Q: The target is a probable Fe(2+)-trafficking protein: MSRTVFCHYQQSDAEGLDFVPYPGELGQRIFAHIGKTAWQAWLAHQTMLINENRLSPRDPKHRAFLETELQKFLFERNADKPDGYVAPLGEE

The starting design is an antibody Fv: VH: QVQLVQSGAEVKKPGASVKVSCKAFGYTFTDYDIHWVRQAPGQGLEWVGWINRDGSSTNYAQKFQGRVTMTRDTSISTAYMELSRLRSDDTAVYYCARYDNLQLSLDIWGQGTMVTVSS VL: DIQMTQSPSSVSASVGDRVTIACRASESVYQYLNWYQQRPGKAPQLLIYAANKLHSGVPSRFSGSGSGTDFTLTINSLQPEDFATYYCQQDWSDESTFGGGTKLEIK

This is the structural model for those sequences.
Amino acid sequence: MSRTVFCHYQQSDAEGLDFVPYPGELGQRIFAHIGKTAWQAWLAHQTMLINENRLSPRDPKHRAFLETELQKFLFERNADKPDGYVAPLGEE
Amino acid sequence: QVQLVQSGAEVKKPGASVKVSCKAFGYTFTDYDIHWVRQAPGQGLEWVGWINRDGSSTNYAQKFQGRVTMTRDTSISTAYMELSRLRSDDTAVYYCARYDNLQLSLDIWGQGTMVTVSS
Amino acid sequence: DIQMTQSPSSVSASVGDRVTIACRASESVYQYLNWYQQRPGKAPQLLIYAANKLHSGVPSRFSGSGSGTDFTLTINSLQPEDFATYYCQQDWSDESTFGGGTKLEIK
């Protein structure tokens, strides 16, 4: 039986991920609060960012940019984002 | 049709340097990073380092720091690896490989360049 | 750096067999694990990326599984052309590393 999470991106109950998809505290937050479909939407968005900005994910500067965009995409597009959550740009 | 073609075999003495070239065909060279991987005779694969798609960033395995330099020339779609202060244990086949920034894997490999270091 | 340990170091099997090759990382590499096939005298070729995604043109008898530290390459219904050495590679850390290889011999 798959696990259920309240997905902060979808603002609804969703099927959770099968594993922690990202390192550190951010990875644990994603695992606890982001559904599988929302994660797939992020992966599609990441592909667009890599192509449009000609990124190399092994480059430390580009990896840092992608991590910032990940946080904005998953957690900052809705009104109930955590207090103290920081985005690099004030994107809506 | 997509391929990487490397320069020919080299025989060097200890203390010398070698520069291996890797020319890309059939794809947009600046869309992909290049990695270098070596394989000593009868041994496994060993990562040497990489250079990003526009040449602005490199990273090398610690054992090669200070001895290896990776460059690329986008006008002729060619990547280079130069290894200096050669030792006999640098004898290996050196591969260049194309790195896909979406799949995060080495999807096209050159044919390899044998570098032999002997007295 | 992250050490990658493959087992077994060699295996001998018959055509039609199911073969499983293991790869263990010294610390988590999440899903950043690739598998390569190297036939004798040839350059390596990509089989599996992102732990379980099949590279274009690779036969479906190949599959990958695992995440974190423990990974498996499986060949269902071994064919004569599968005689090769297989390598795992982690691509999570700044210094990418390969496993020591598994040589597959066909009886």
């Amino acid at each position: 039986m798959s696990r259920t999470v309240f997905c902060h991106y979808q603002q609804s109950d969703a099927e959770g991920l099968d594993f922690v998809p990202y390192p550190g505290e951010l990875g644990q937050r994603i695992f606890a609060h982001i559904g599988k479909t929302a994660w797939q939407a992020w992966l599609a968005h990441q592909t667009m960012l890599i192509n449009e900005n000609r990124l190399s994910p092994r480059d430390p500067k580009h990896r840092a940019f992608l991590e910032t965009e990940l946080q904005k995409f998953l957690f900052e597009r809705n009104a109930d984002k955590p207090d103290g959550y920081v985005a690099p740009l004030g994107e809506e | 049709q997509v391929q990487l073609v490397q320069s020919g075999a080299e025989v060097k003495k200890p203390g010398a340097s070698v520069k291996v070239s890797c020319k890309a065909f059939g794809y947009t060279f600046t869309d992909y990073d290049i990695h270098w991987v070596r394989q000593a005779p009868g041994q496994g694969l060993e990562w040497v380092g990489w250079i990003n798609r526009d040449g602005s960033s490199t990273n090398y395995a610690q054992k090669f720091q200070g001895r290896v330099t990776m460059t690329r020339d986008t006008s002729i779609s060619t990547a280079y690896m130069e290894l200096s202060r050669l030792r006999s244990d640098d004898t290996a086949v050196y591969y260049c490989a194309r790195y896909d920034n979406l799949q995060l894997s080495l999807d096209i490999w050159g044919q390899g360049t044998m570098v032999t270091v002997s007295s | 750096d992250i050490q990658m340990t493959q087992s077994p170091s060699s295996v001998s099997a018959s055509v039609g067999d199911r073969v499983t090759i293991a790869c263990r990382a010294s610390e988590s590499v999440y899903q950043y694990l690739n598998w390569y096939q190297q036939r004798p005298g040839k350059a390596p070729q990509l089989l599996i990326y992102a732990a379980n995604k099949l590279h274009s043109g690779v036969p479906s008898r190949f599959s990958g599984s695992g995440s974190g530290t423990d990974f498996t390459l499986t060949i269902n219904s071994l064919q004569p052309e599968d005689f090769a050495t297989y390598y795992c590679q982690q691509d999570w850390s700044d210094e990418s590393t390969f496993g020591g290889g598994t040589k597959l011999e066909i009886k």

How does it sit on the target?

A: The structures are models, and every effect on binding comes from a calculation on the interface, not from an experiment. Residues are numbered sequentially along each chain.

The heavy chain covers the target loop from Arg54 to Asp59, and its CDR-H3 reaches Thr47 and Ile50 on the preceding helix. The light chain lies against another target loop at Phe19, Tyr22 and Pro23. Both chains meet around target Arg58.

Q: What does heavy L102H do?

A: Heavy Leu102, in CDR-H3, rests on target Thr47 and Ile50. The substitution is predicted to be harmless, with no real gain, so the starting design remains the parent. Histidine keeps those contacts and hydrogen bonds to target Asn51, which may just offset placing a more polar group against Ile50.

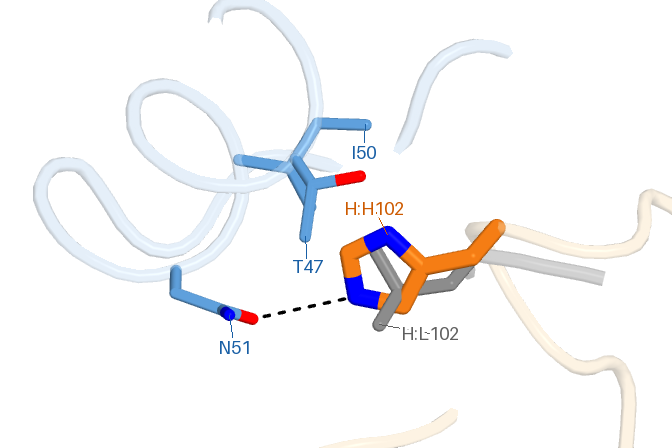
Heavy L102H is shown with the old side chain in gray, the new one in orange, and target Thr47, Ile50 and Asn51 in blue. These views use one predicted model apiece and draw its polar contacts as dashes; some don't hold up in repeat predictions, and the text doesn't count them.

Q: And light D94W, in CDR-L3?

A: Light Asp94 hydrogen bonds through its backbone to target Arg58. Predicted binding stays about the same, and the parent stands. Tryptophan retains that bond, which needs no particular side chain, and leans on target Arg58, Pro60 and Arg63. Why the added packing brings no gain is unclear.

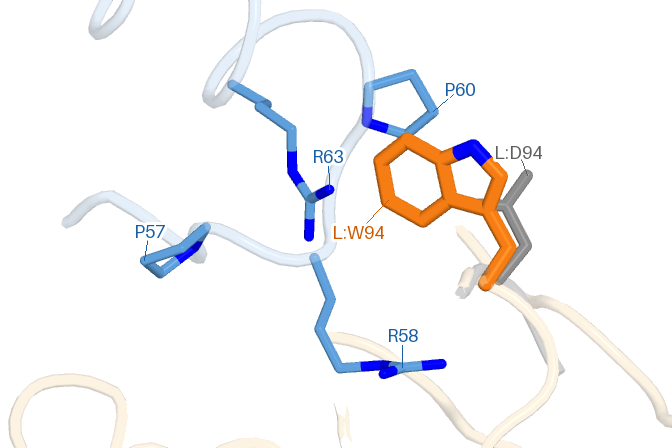
Light D94W appears beside target Pro57, Arg58, Pro60 and Arg63.

Q: Heavy L102Y replaces the leucine on target Thr47 and Ile50 with tyrosine. How does it fare?

A: It is predicted to impair binding and is dropped. Tyrosine keeps the packing and hydrogen bonds to target Asn51, but heavy His35 loses touch with target Arg58, as does heavy Asn101 with target Ser56. The bulky ring may shift the neighboring interface.

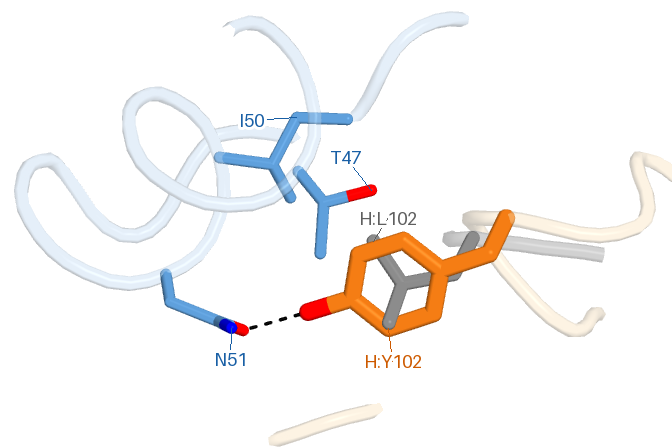
Target Thr47, Ile50 and Asn51 are drawn with heavy L102Y.

Q: What about light D91N?

A: Light Asp91 lies against target Arg58 and forms a salt bridge with it. The mutant is predicted to bind much like the parent, which stays. Asparagine trades these contacts for a hydrogen bond to Arg58, suggesting that a neutral polar partner suffices.

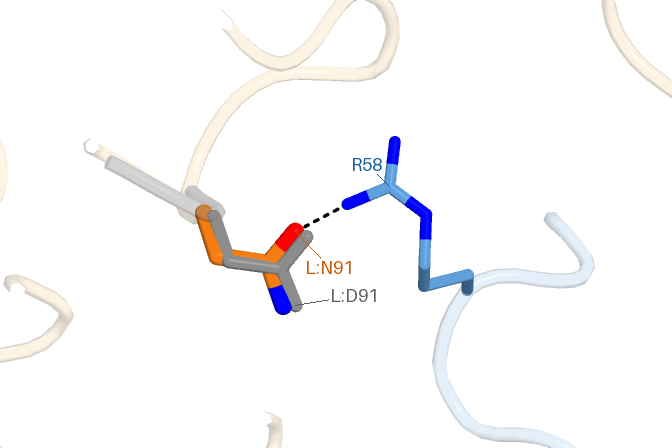
Light D91N is shown with target Arg58.

Q: How does light Q31L compare?

A: Light Gln31, in CDR-L1, touches target Phe19. The prediction is for essentially unchanged binding, so glutamine stays. Leucine also touches Phe19, and heavy Arg53 gains a hydrogen bond to the backbone of target Arg54. The phenyl ring seems to accept a polar or nonpolar neighbor.

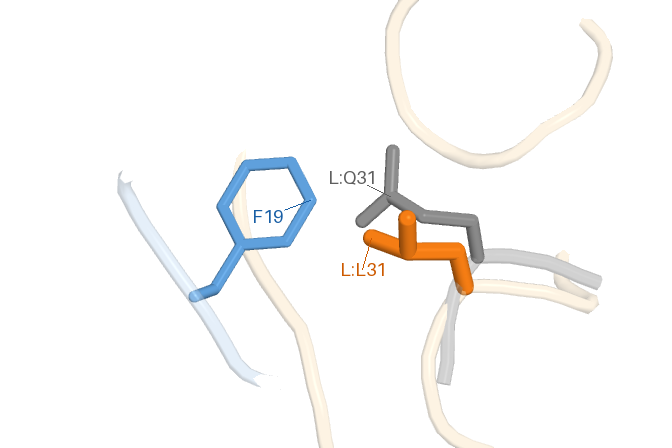
This view shows light Q31L and target Phe19.

Q: Light D91E lengthens the aspartate paired with target Arg58. What follows?

A: Binding is predicted to hold steady, and the parent is retained. Glutamate keeps the salt bridge but not the packing, while light Gln31 gains a hydrogen bond to the backbone of target Pro21. Arg58 apparently tolerates partners of different reach here.

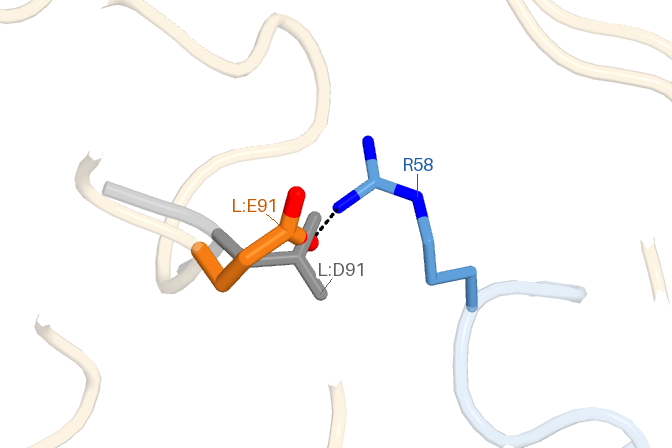
Target Arg58 is drawn beside light D91E.

Q: What happens with heavy N101L?

A: Heavy Asn101 sits against target Ser56 and Pro57. Leucine is predicted to be harmful and is not kept. It touches the same residues, but around target Arg58, heavy His35 loses contact and light Asp91 gains a backbone hydrogen bond. A nonpolar side chain may seat this loop less well.

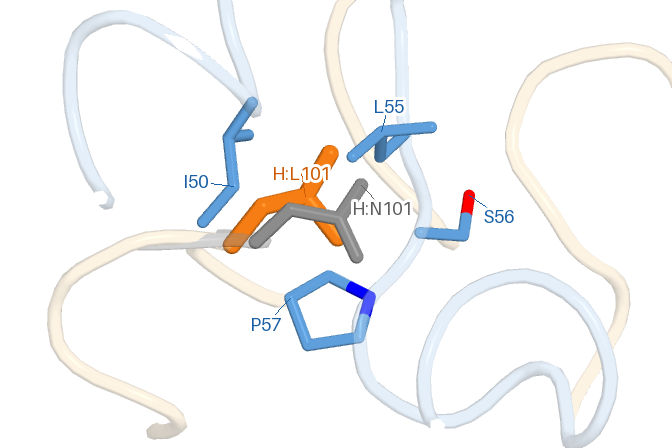
Heavy L101 replaces asparagine in this view of N101L with target Ile50, Leu55, Ser56 and Pro57.

Q: And light Y30Q?

A: Light Tyr30 lies against target Tyr22 and Pro23. This substitution is predicted to impair binding, so tyrosine remains. Glutamine gives up those contacts and only grazes target Val20, probably because it lacks a broad face to lay against the target's rings.

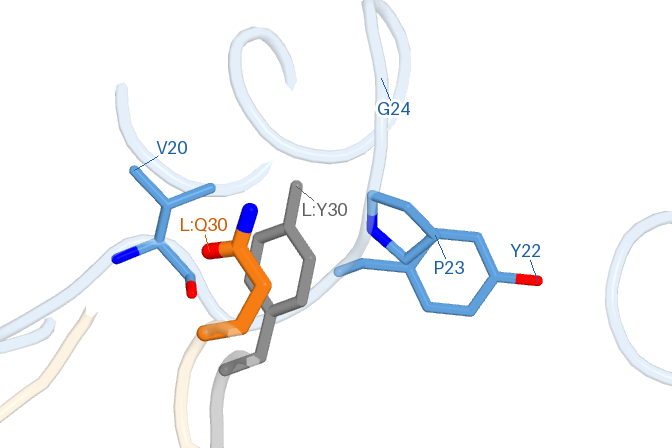
Light Y30Q appears with target Val20, Tyr22, Pro23 and Gly24.

Q: What does heavy R53F do in CDR-H2?

A: Heavy Arg53 presses against target Arg54, bringing like charges close, and hydrogen bonds to the backbone of target Leu55. Replacing it is predicted to be harmful, and the parent stays. Phenylalanine contacts target Arg54, Leu55 and Ser56 but cannot make that bond, and heavy Asn52 loses its hydrogen bond to target Asp59. These losses seem to outweigh any relief from repulsion.

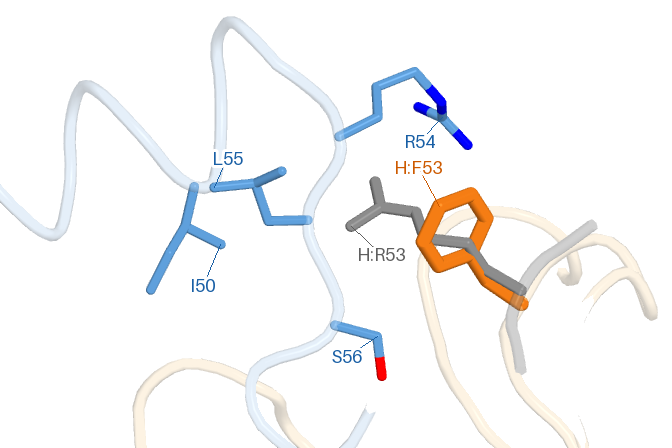
Heavy R53F is shown among target Ile50, Arg54, Leu55 and Ser56.

Q: How about heavy L104V?

A: Heavy Leu104 rests on target Pro57. Valine is predicted to impair binding and is set aside. It makes no consistent contact with the target, most likely because it is too short to reach the proline.

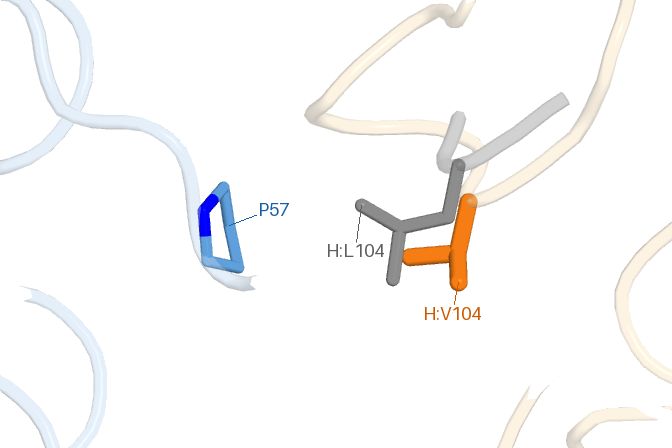
Heavy L104V is drawn with target Pro57.

Q: Heavy L102I swaps the leucine on target Thr47 and Ile50 for its isomer. What is the result?

A: It is predicted to improve binding, and this mutant becomes the parent. Isoleucine touches the same residues, so the contacts alone do not explain the gain. Branching nearer the backbone may fit the helix surface more closely.

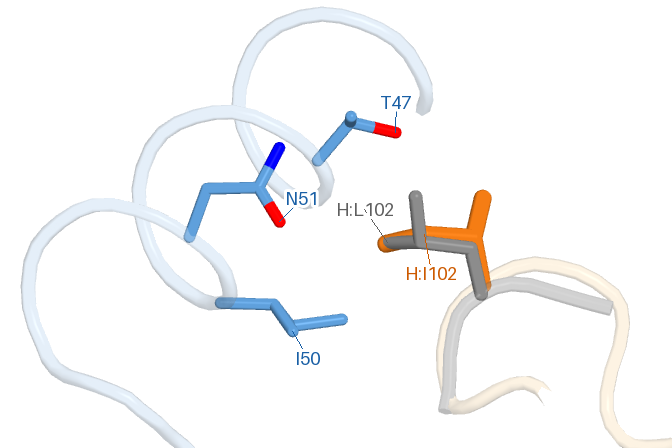
Heavy L102I appears beside target Thr47, Ile50 and Asn51.

Q: From that parent, what does heavy I102R do?

A: It removes the isoleucine lying on target Thr47 and Ile50, and is predicted to impair binding severely, so isoleucine stays. Arginine leaves that patch to touch and hydrogen bond with target Asn51, while heavy Thr30 loses a hydrogen bond to target Arg54. A long, charged side chain seems a poor substitute for nonpolar packing here.

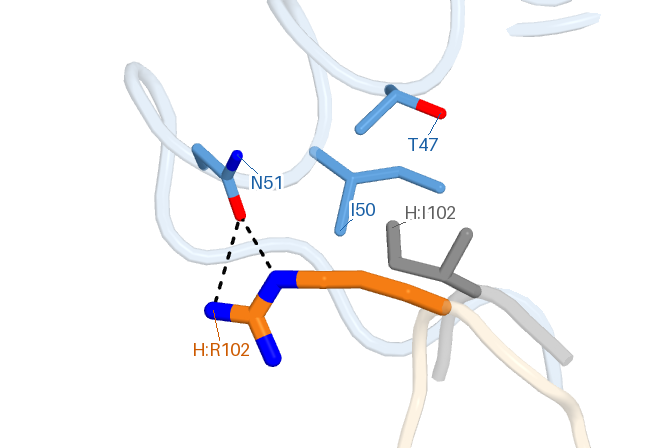
This close-up shows heavy I102R with target Thr47, Ile50 and Asn51.

Q: And light Y30R, at the tyrosine against target Tyr22 and Pro23?

A: That is predicted to be harmful and is not carried forward. Arginine hydrogen bonds to the backbone of target Val20 instead. Elsewhere, light Asp94 gains a salt bridge to target Arg63, and light Ser67 loses the parent's contact with target Phe19. As with glutamine, lost ring packing is the likely cost.

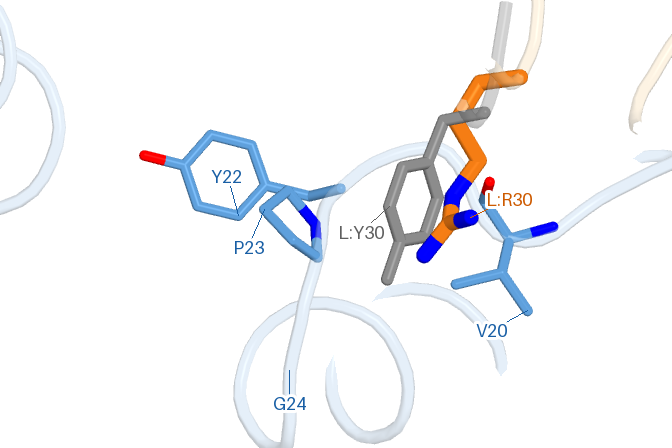
Target Val20, Tyr22, Pro23 and Gly24 are drawn with light Y30R.

Q: What about heavy T30E, in CDR-H1?

A: Heavy Thr30 hydrogen bonds to target Arg54 through both backbone and side chain. The substitution is predicted to be harmless but no help, leaving the parent in place. Glutamate only brushes Arg54. Perhaps the salt bridge from heavy Asp31 holds that arginine well enough.

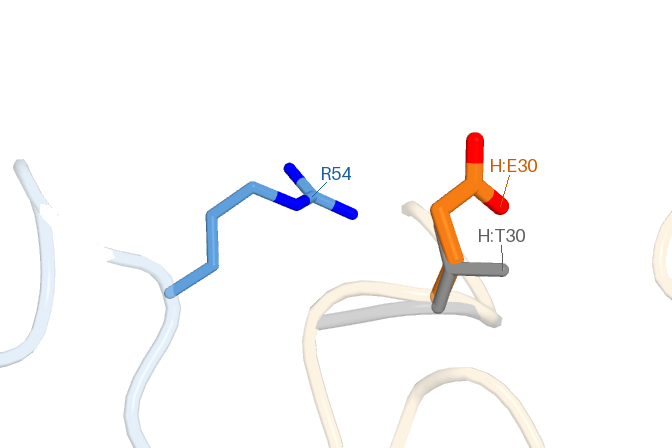
Heavy T30E is shown beside target Arg54.

Q: How does light W92Y fare?

A: In the parent, light Trp92 rests on target Pro23. Tyrosine is predicted to be helpful and is carried forward. It stays on Pro23, while light Tyr30 gains contact with target Val20 and light Asp94 forms a salt bridge with target Arg63. Light Ser93 loses its backbone hydrogen bond to target Arg58. The smaller ring may let the light-chain loops settle more favorably.

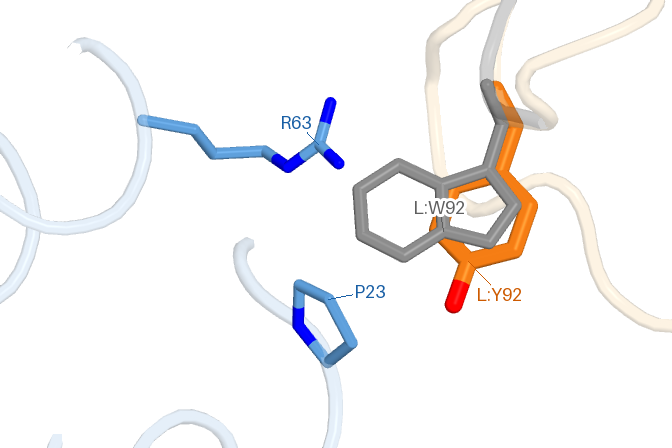
Light W92Y appears with target Pro23 and Arg63.

Q: Which design is best overall?

A: The one combining heavy L102I and light W92Y is predicted to bind far better than the start, with a confidently modelled interface. Its sequence is: VH: QVQLVQSGAEVKKPGASVKVSCKAFGYTFTDYDIHWVRQAPGQGLEWVGWINRDGSSTNYAQKFQGRVTMTRDTSISTAYMELSRLRSDDTAVYYCARYDNIQLSLDIWGQGTMVTVSS VL: DIQMTQSPSSVSASVGDRVTIACRASESVYQYLNWYQQRPGKAPQLLIYAANKLHSGVPSRFSGSGSGTDFTLTINSLQPEDFATYYCQQDYSDESTFGGGTKLEIK

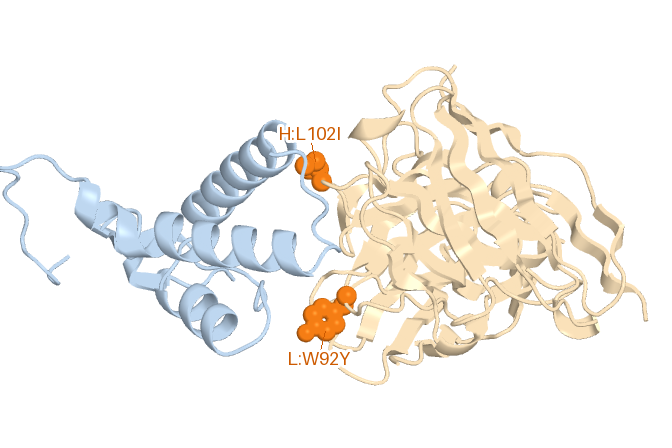
The whole final complex shows the target in pale blue and the binder in pale orange, with heavy L102I and light W92Y as orange spheres.

Q: What does this target want from a binder?

A: The predictions favor closely fitted nonpolar and aromatic side chains: isoleucine at heavy 102 on target Thr47 and Ile50, leucine's reach at heavy 104 for target Pro57, and tyrosines at light 30 and 92 around target Pro23. Along the target loop from Arg54 to Asp59, they favor keeping heavy Arg53 and Asn101, and accept an acid or an amide at light 91. Heavy 30 and light 31 and 94 each tolerate the substitution tried.

They disfavor tyrosine and especially arginine at heavy 102, shortening heavy 104, removing the ring at light 30, and the hydrophobic replacements tried at heavy 53 and 101. In these models, a new hydrogen bond does not make up for lost packing on target Ile50 or Pro23.